Substitutions in a minibinder directed against a Hyphomicrobiales FlgN family protein

The binder covers a helical surface of its target, a FlgN family protein from Hyphomicrobiales, where alanine, valine and leucine side chains form a hydrophobic patch bordered by lysine and arginine. All structures and binding outcomes described here are computed, and none rests on a laboratory measurement.

Target sequence: MSFARRVLDERPRIATALEARALVESVLEALAALSHLVGEETELVRAGRLPEAMTREPRKTELAGIYMRGVEQVKLNAVALARFVPDQVQRLKASHHAFQTLIETNQIVLATARAVSESIIRDLAADANRPSRAAGYGPTATVGAGAFARPNAGPLMVSRRL

Starting minibinder, 89 residues: VTFEDVLEIFNEFARVVDKAQSTGDVSDEVMEKIKKLLKEIFKLVKELPEDEKKIIIEAAEIAIFAGFGNSDEGKELMEDYEKYKKEVQ

Folding the sequences together gives this model.
């Protein structure tokens, strides 16, 4: 633990209400933008506008990265956030809940679109045969979303319950 | 027991949660370490003034949410959290 000083202690800790507010506001903004983009992707895929939906992938990956880095800071500054901006954290939790619903719908719609394409289904079947215990690759770090399939993308943890 | 004493244990808890998330390692061994730290936090928080106790209790929920969200692991930790929260209040 003491050697981890170089990794963990290099980042500034939040010490003021202004800093705490700024952090949560930036995370909320990233989450709102990500939620909007995931919703647009879902609707484009439902409408059969796959090429247009795919143009969203680079921006979706970028926003996912911004959001995940923000969540890391929330986790590491939880005491300061609890002290200074508990109401903003409640908004973040509510927004995250709403986002989870959006991503679940998005995964279903993407999986359905893939099932219509025989060649895509074969590629996805190879991935689905991997030992996936919870829900394949998980919702926040969803496989279908690209960036959300990153091993470090939040709660995409292999469930201990097989 | 001071706020700083509890904060030391809390910071270790937060670091272990962060590492578990970033590496994807949620083995039984790692999860038991996280649960043990959570239990220790709630043991010590009982000795804090009410305002400080409230801060640490809320911070624990924030850390679990930020680390695990709605995953099965997050649900397990929230079960322990809710149990300990009731025992302190």
């Amino acid at each position: 633990m003491s050697f981890a000083r170089r990794v963990l202690d290099e980042r500034p800790r939040i010490a003021t209400a202004l800093e705490a507010r700024a952090l949560v506001e930036s995370v909320l903004e990233a989450l709102a933008a990500l939620s909007h983009l995931v919703g647009e992707e879902t609707e484009l895929v439902r409408a059969g506008r796959l090429p247009e939906a795919m143009t969203r992938e680079p921006r979706k990956t970028e926003l996912a990265g911004i959001y995940m880095r923000g969540v890391e800071q929330v986790k590491l500054n939880a005491v300061a956030l609890a002290r200074f901006v508990p109401d903003q954290v409640q908004r973040l939790k509510a927004s995250h809940h709403a986002f989870q619903t959006l991503i679940e719908t998005n995964q279903i719609v993407l999986a359905t679109a893939r099932a219509v394409s025989e060649s895509i289904i074969r590629d996805l079947a190879a991935d689905a045969n991997r030992p996936s215990r919870a829900a394949g690759y998980g919702p926040t770090a969803t496989v279908g979303a690209g960036a959300f399939a990153r091993p470090n993308a939040g709660p995409l943890m292999v469930s201990r319950r097989l | 027991v001071t706020f700083e004493d509890v904060l030391e244990i809390f910071n270790e808890f937060a670091r272990v949660v962060d590492k578990a998330q970033s590496t994807g390692d949620v083995s039984d061994e790692v999860m038991e370490k996280i649960k043990k730290l959570l239990k220790e936090i709630f043991k010590l928080v009982k000795e804090l003034p009410e305002d400080e106790k409230k801060i640490i209790i809320e911070a624990a929920e924030i850390a679990i949410f930020a680390g695990f969200g709605n995953s099965d692991e997050g649900k397990e930790l929230m079960e322990d959290y809710e149990k300990y929260k009731k025992e302190v209040q």

The starting design contacts the target through helices 1 and 3. Each mutant is built from and compared with the current lead, the best design so far, which is initially the starting design. Substituted positions always belong to the binder.

The first mutant carries E to D at position 76, a helix 4 site with no persistent target contact. The substitution is predicted to be neutral and is not kept. Aspartate makes no lasting contact either, and shortening a side chain outside the interface while preserving its charge probably matters little.

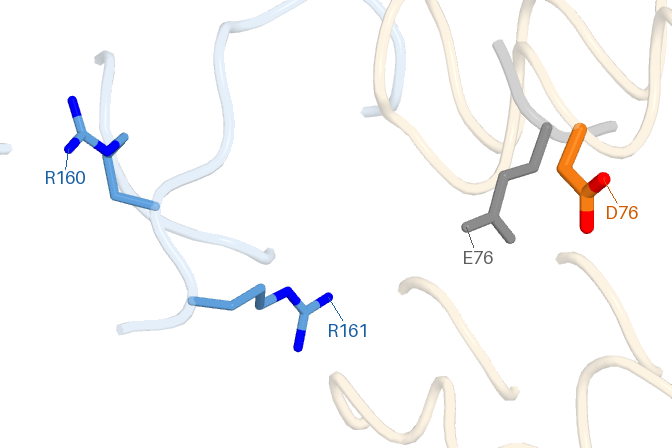
E to D at position 76, with the old side chain in gray, the new one in orange, and target R160 and R161 in blue. Only one of the repeated predictions is pictured each time, with dashes for its possible hydrogen bonds; a bond that most other predictions lack is treated as absent in the text.

The next mutant combines A to V at position 20 with I to F at position 62. Binder A20, in helix 1, has no steady partner, whereas I62, in helix 3, sits against target A78, L81, A82 and V89. Computed binding goes down sharply, and the pair is discarded. No reliable bound arrangement emerges. A rigid ring may be too bulky for the site that isoleucine fills, although the two substitutions are not tested separately.

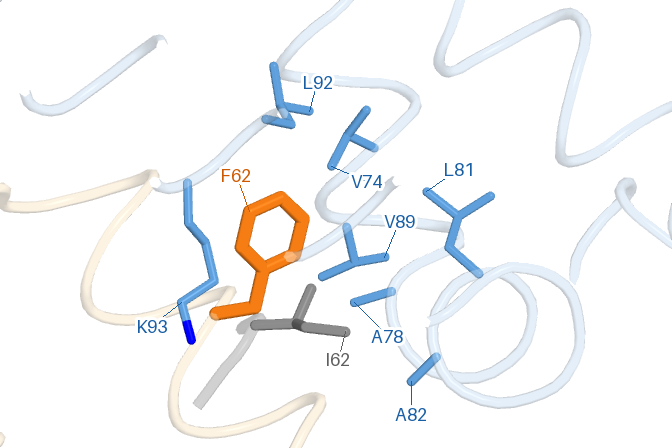
I to F at position 62, with target A78, L81, A82 and V89.

E to R at position 12 reverses the charge of a helix 1 residue that does not consistently touch the target. Computed binding is essentially unchanged, and the current lead stands. The binder shifts, but arginine finds no stable partner, which suggests that charge here has little influence.

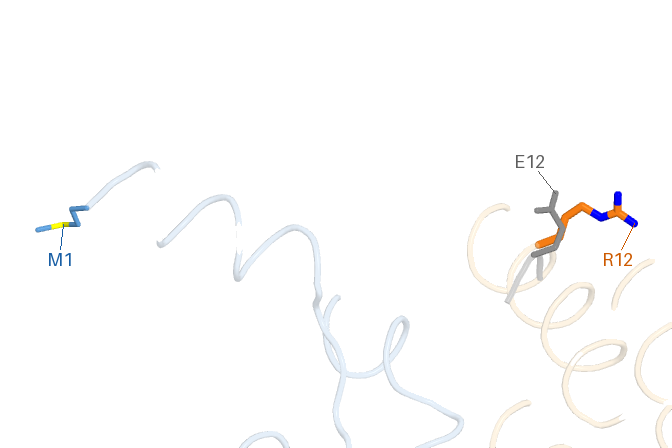
E to R at position 12, with target M1.

E to F at position 61 is paired with E to P at position 76. Binder E61, in helix 3, forms a salt bridge with target K93, while E76 lies outside the interface. The combination is predicted to be strongly deleterious and is dropped. The complex cannot be modelled with confidence. Phenylalanine cannot form the salt bridge, and proline tends to break helices, so either or both could be responsible.

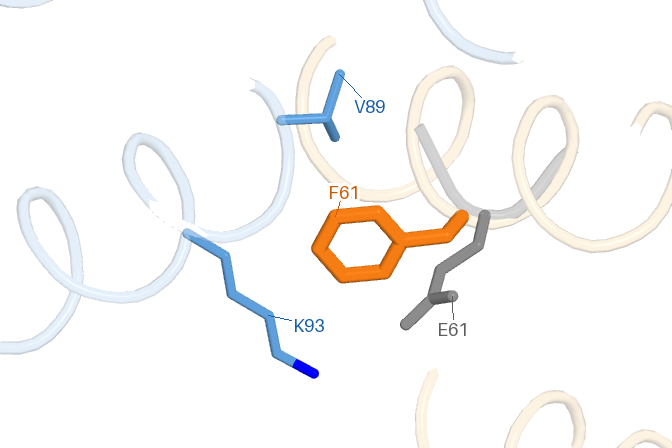
E to F at position 61, with target V89 and K93.

In helix 1, F to I at position 10 replaces a ring that rests on target A78 and V79. Computed binding goes down, so phenylalanine stays. Isoleucine reaches only V79, and as the binder shifts, its E58 gains a hydrogen bond to target Q90 while its D18 loses contact with target L76. The smaller, branched side chain may cover the hydrophobic patch less well.

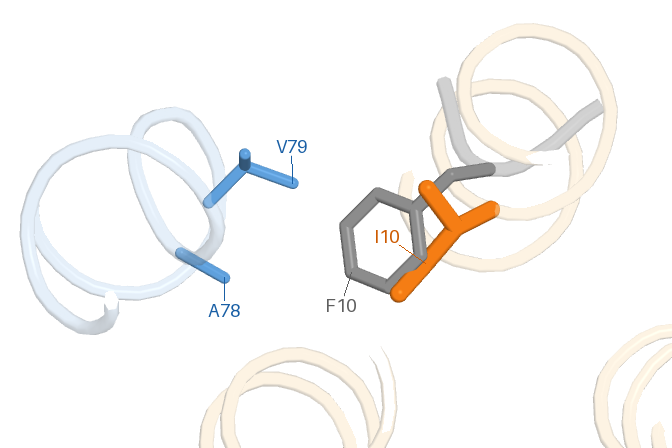
F to I at position 10, with target A78 and V79.

A to K at position 59 alters a helix 3 residue whose methyl group also lies against target A78 and V79. The predicted effect is strongly deleterious, and the mutant is set aside. It has no dependable placement on the target, probably because a long, charged side chain cannot fit a close nonpolar contact.

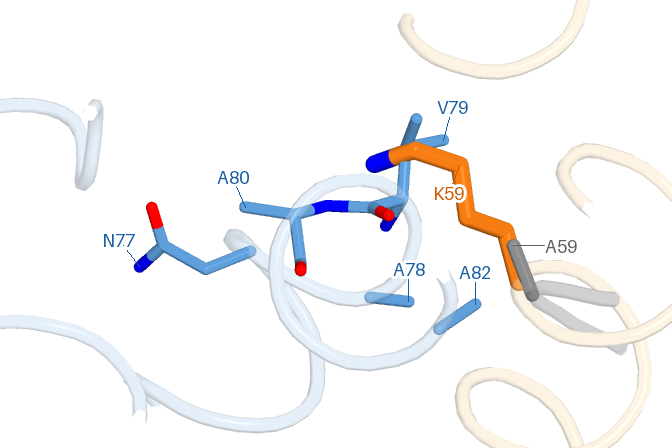
A to K at position 59, laid onto the earlier design's pose, with target A78, V79 and A82.

Q to M at position 21 replaces a helix 1 glutamine that hydrogen bonds to target K75. This substitution is predicted to be deleterious and is not retained. The binder moves, and methionine makes no sustained target contact. Its thioether is a much poorer hydrogen bond acceptor than the amide oxygen, which plausibly explains the loss.

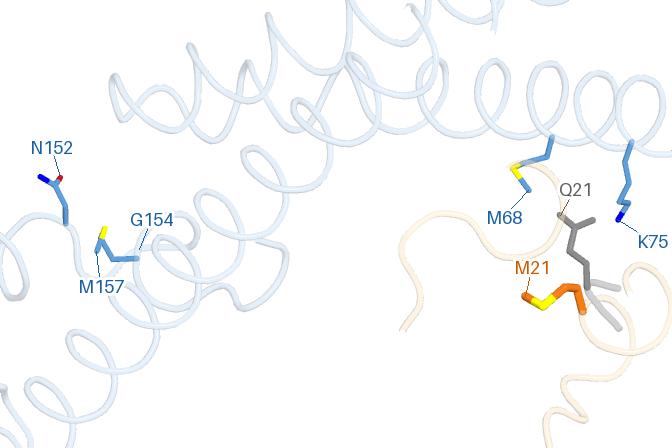
Q to M at position 21, with target M68 and K75.

F to Y at position 10 adds a hydroxyl to the ring lying on target A78 and V79. Computed binding goes up, and this mutant becomes the current lead. Tyrosine touches only V79 in a shifted complex, where binder E58 hydrogen bonds to target Q90 and binder D18 leaves target L76. The same changes accompany isoleucine, so the contacts alone do not explain the gain. An aromatic ring with a polar tip may simply suit this site.

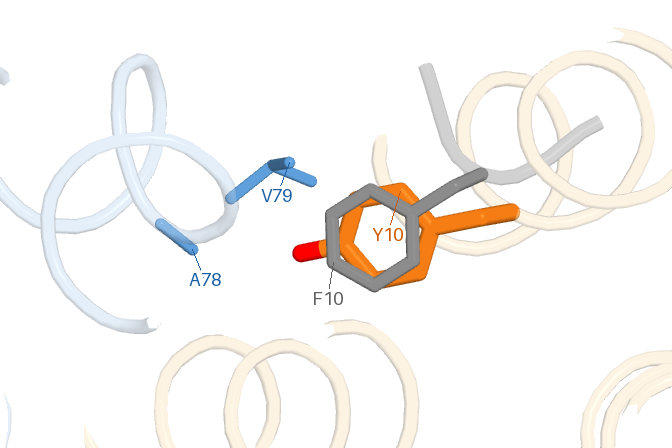
F to Y at position 10, with target A78 and V79.

A to V at position 59 puts a branched hydrophobic residue where alanine meets target A78 and V79. Computed binding falls steeply, and alanine is retained. No trustworthy complex is obtained. Because nonpolar valine fares as badly as lysine, size is the likely constraint: the helices seem to approach too closely for much more than a methyl group.

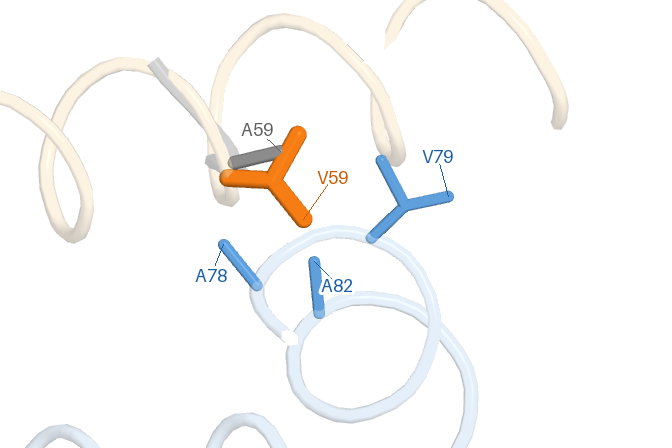
A to V at position 59, laid onto the earlier design's pose, with target A78, V79 and A82.

Y to M at position 10 exchanges the ring on target V79 for a flexible chain. The change is predicted to be deleterious, leaving tyrosine in place. The binder repositions, and methionine only grazes V79. Together with the isoleucine mutant, this suggests that a broad aromatic face matters more here than hydrophobicity alone.

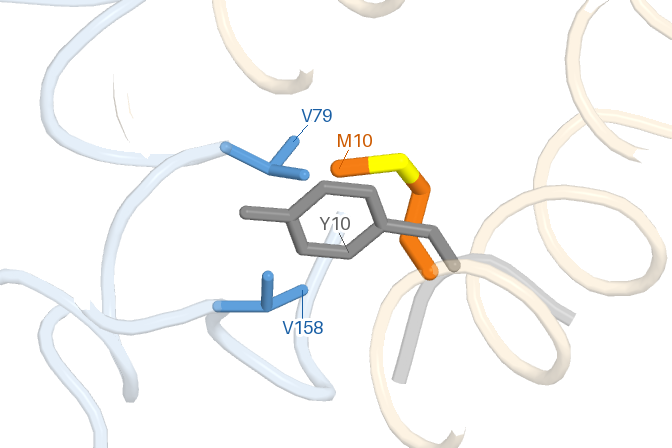
Y to M at position 10, with the old binder laid onto the new pose and target V79 and V158 shown.

F to W at position 65 enlarges a helix 3 ring that contacts target L92, K93 and H96. The substitution is predicted to be beneficial and joins Y10 in the current lead. The binder adjusts its position, and tryptophan keeps the same partners. The larger indole probably covers more of the leucine, the histidine ring and the aliphatic stem of the lysine.

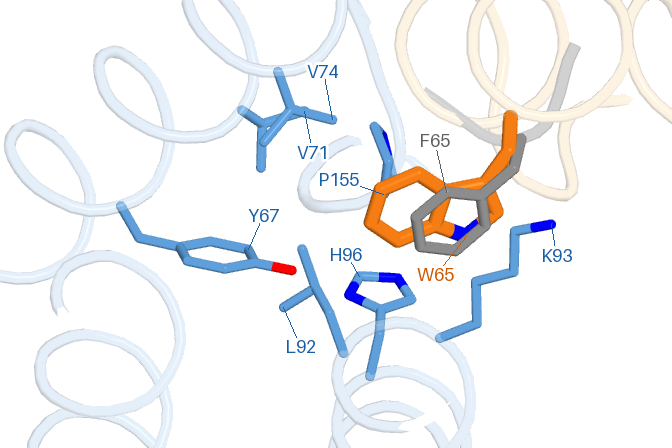
F to W at position 65, with target residues including L92, K93 and H96.

Another mutant couples E to K at position 58 with G to L at position 69. Binder E58, in helix 3, touches target A82 and hydrogen bonds to Q90, while binder G69, in the following loop, has no regular contact. Computed binding goes up, and both substitutions are carried forward. In the shifted complex, lysine loses the hydrogen bond but lies along target A82 and P86, and leucine reaches target M68 and H96. Added nonpolar contact at both sites is a plausible cause, but neither substitution can be credited alone.

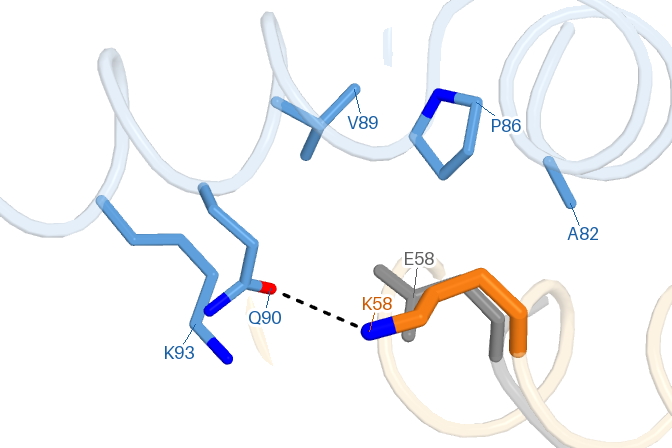
E to K at position 58, with target A82, P86 and Q90.

L to I at position 7 comes with E to A at position 61. Binder L7, in helix 1, leans on target V79, and binder E61 pairs with target K93. This mutant is predicted to be strongly deleterious and is rejected. Isoleucine still meets V79, but alanine scarcely reaches K93, and binder K58 loses target P86. The missing salt bridge is a likely cause, consistent with the earlier mutant lacking E61, although neither isolates that position.

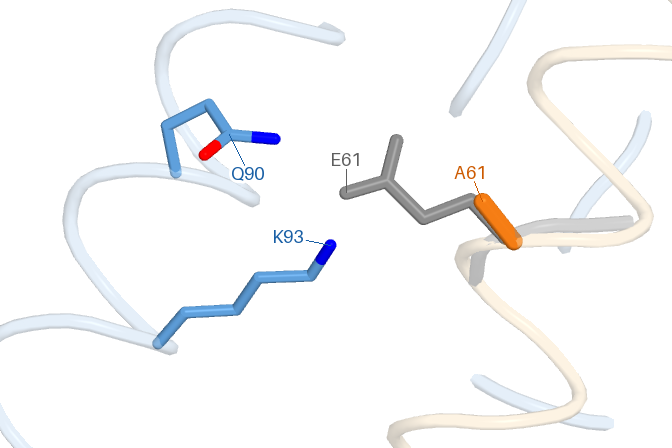
E to A at position 61, with target Q90 and K93.

W to Y at position 65 swaps the indole against target L92, K93 and H96 for a phenol. Computed binding goes down by a wide margin, and tryptophan remains. The bound geometry becomes uncertain. Since phenylalanine is tolerated in earlier designs, smaller size seems an incomplete explanation, and the hydroxyl may be buried without a partner.

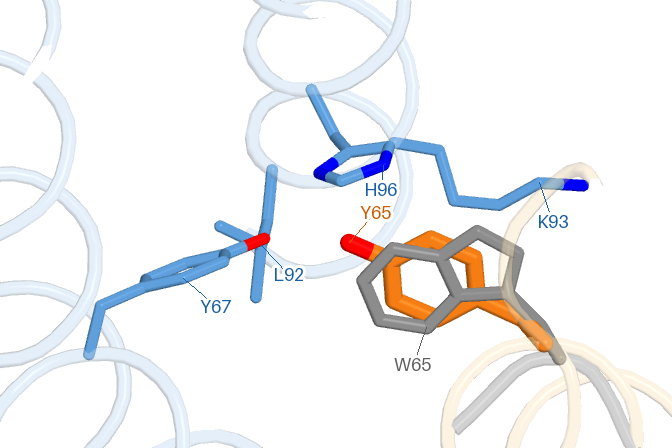
W to Y at position 65, with target Y67, L92, K93 and H96.

I to L at position 62 moves the branch point of the side chain nestled among target A78, L81, A82 and V89. The predicted effect is deleterious, and the current lead is unchanged. Leucine gains target V74 and loses A82 while keeping the other partners. As the two residues are isomers, the site appears sensitive to shape.

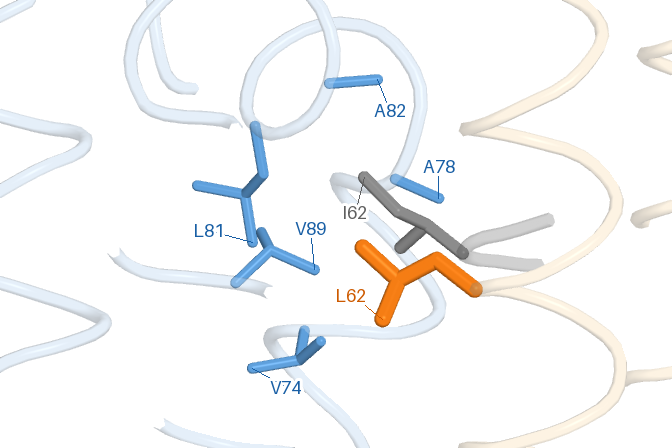
I to L at position 62, with target V74, A78, L81, A82 and V89.

The best design overall carries F to Y at position 10, E to K at position 58, F to W at position 65 and G to L at position 69. Its computed binding is far better than that of the starting design, and its interface is modelled with confidence.

Final sequence: VTFEDVLEIYNEFARVVDKAQSTGDVSDEVMEKIKKLLKEIFKLVKELPEDEKKIIIKAAEIAIWAGFLNSDEGKELMEDYEKYKKEVQ

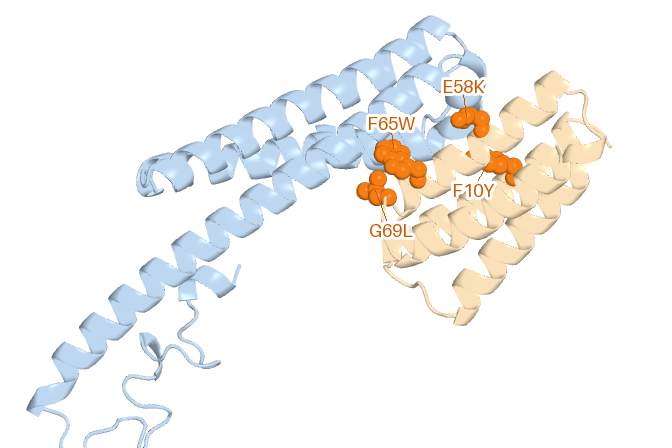
The whole final complex, with the target in pale blue, the binder in pale orange and the side chains that differ from the start as orange spheres.

Against this target, the predictions favor a closely fitted hydrophobic center: alanine at binder position 59 against target A78 and V79, isoleucine at 62 among target A78, L81, A82 and V89, and tryptophan at 65 on target L92, K93 and H96. They also favor an aromatic residue at 10, preferably tyrosine, which joins binder L7 on target V79. Lysine at 58 and leucine at 69, favored as a pair, extend the contact to target P86 and M68.

Around this center, the favored design keeps polar partners for the target's lysines, with binder D18 and Q21 engaging K75 and binder E61 engaging K93, while binder N70 hydrogen bonds to target Q100. The predictions disfavor larger residues at 59, nonaromatic residues at 10, leucine at 62, tyrosine at 65 and loss of the hydrogen bond at 21. Double mutants suggest, less firmly, avoiding phenylalanine at 62, loss of the acid at 61 and proline within helix 4.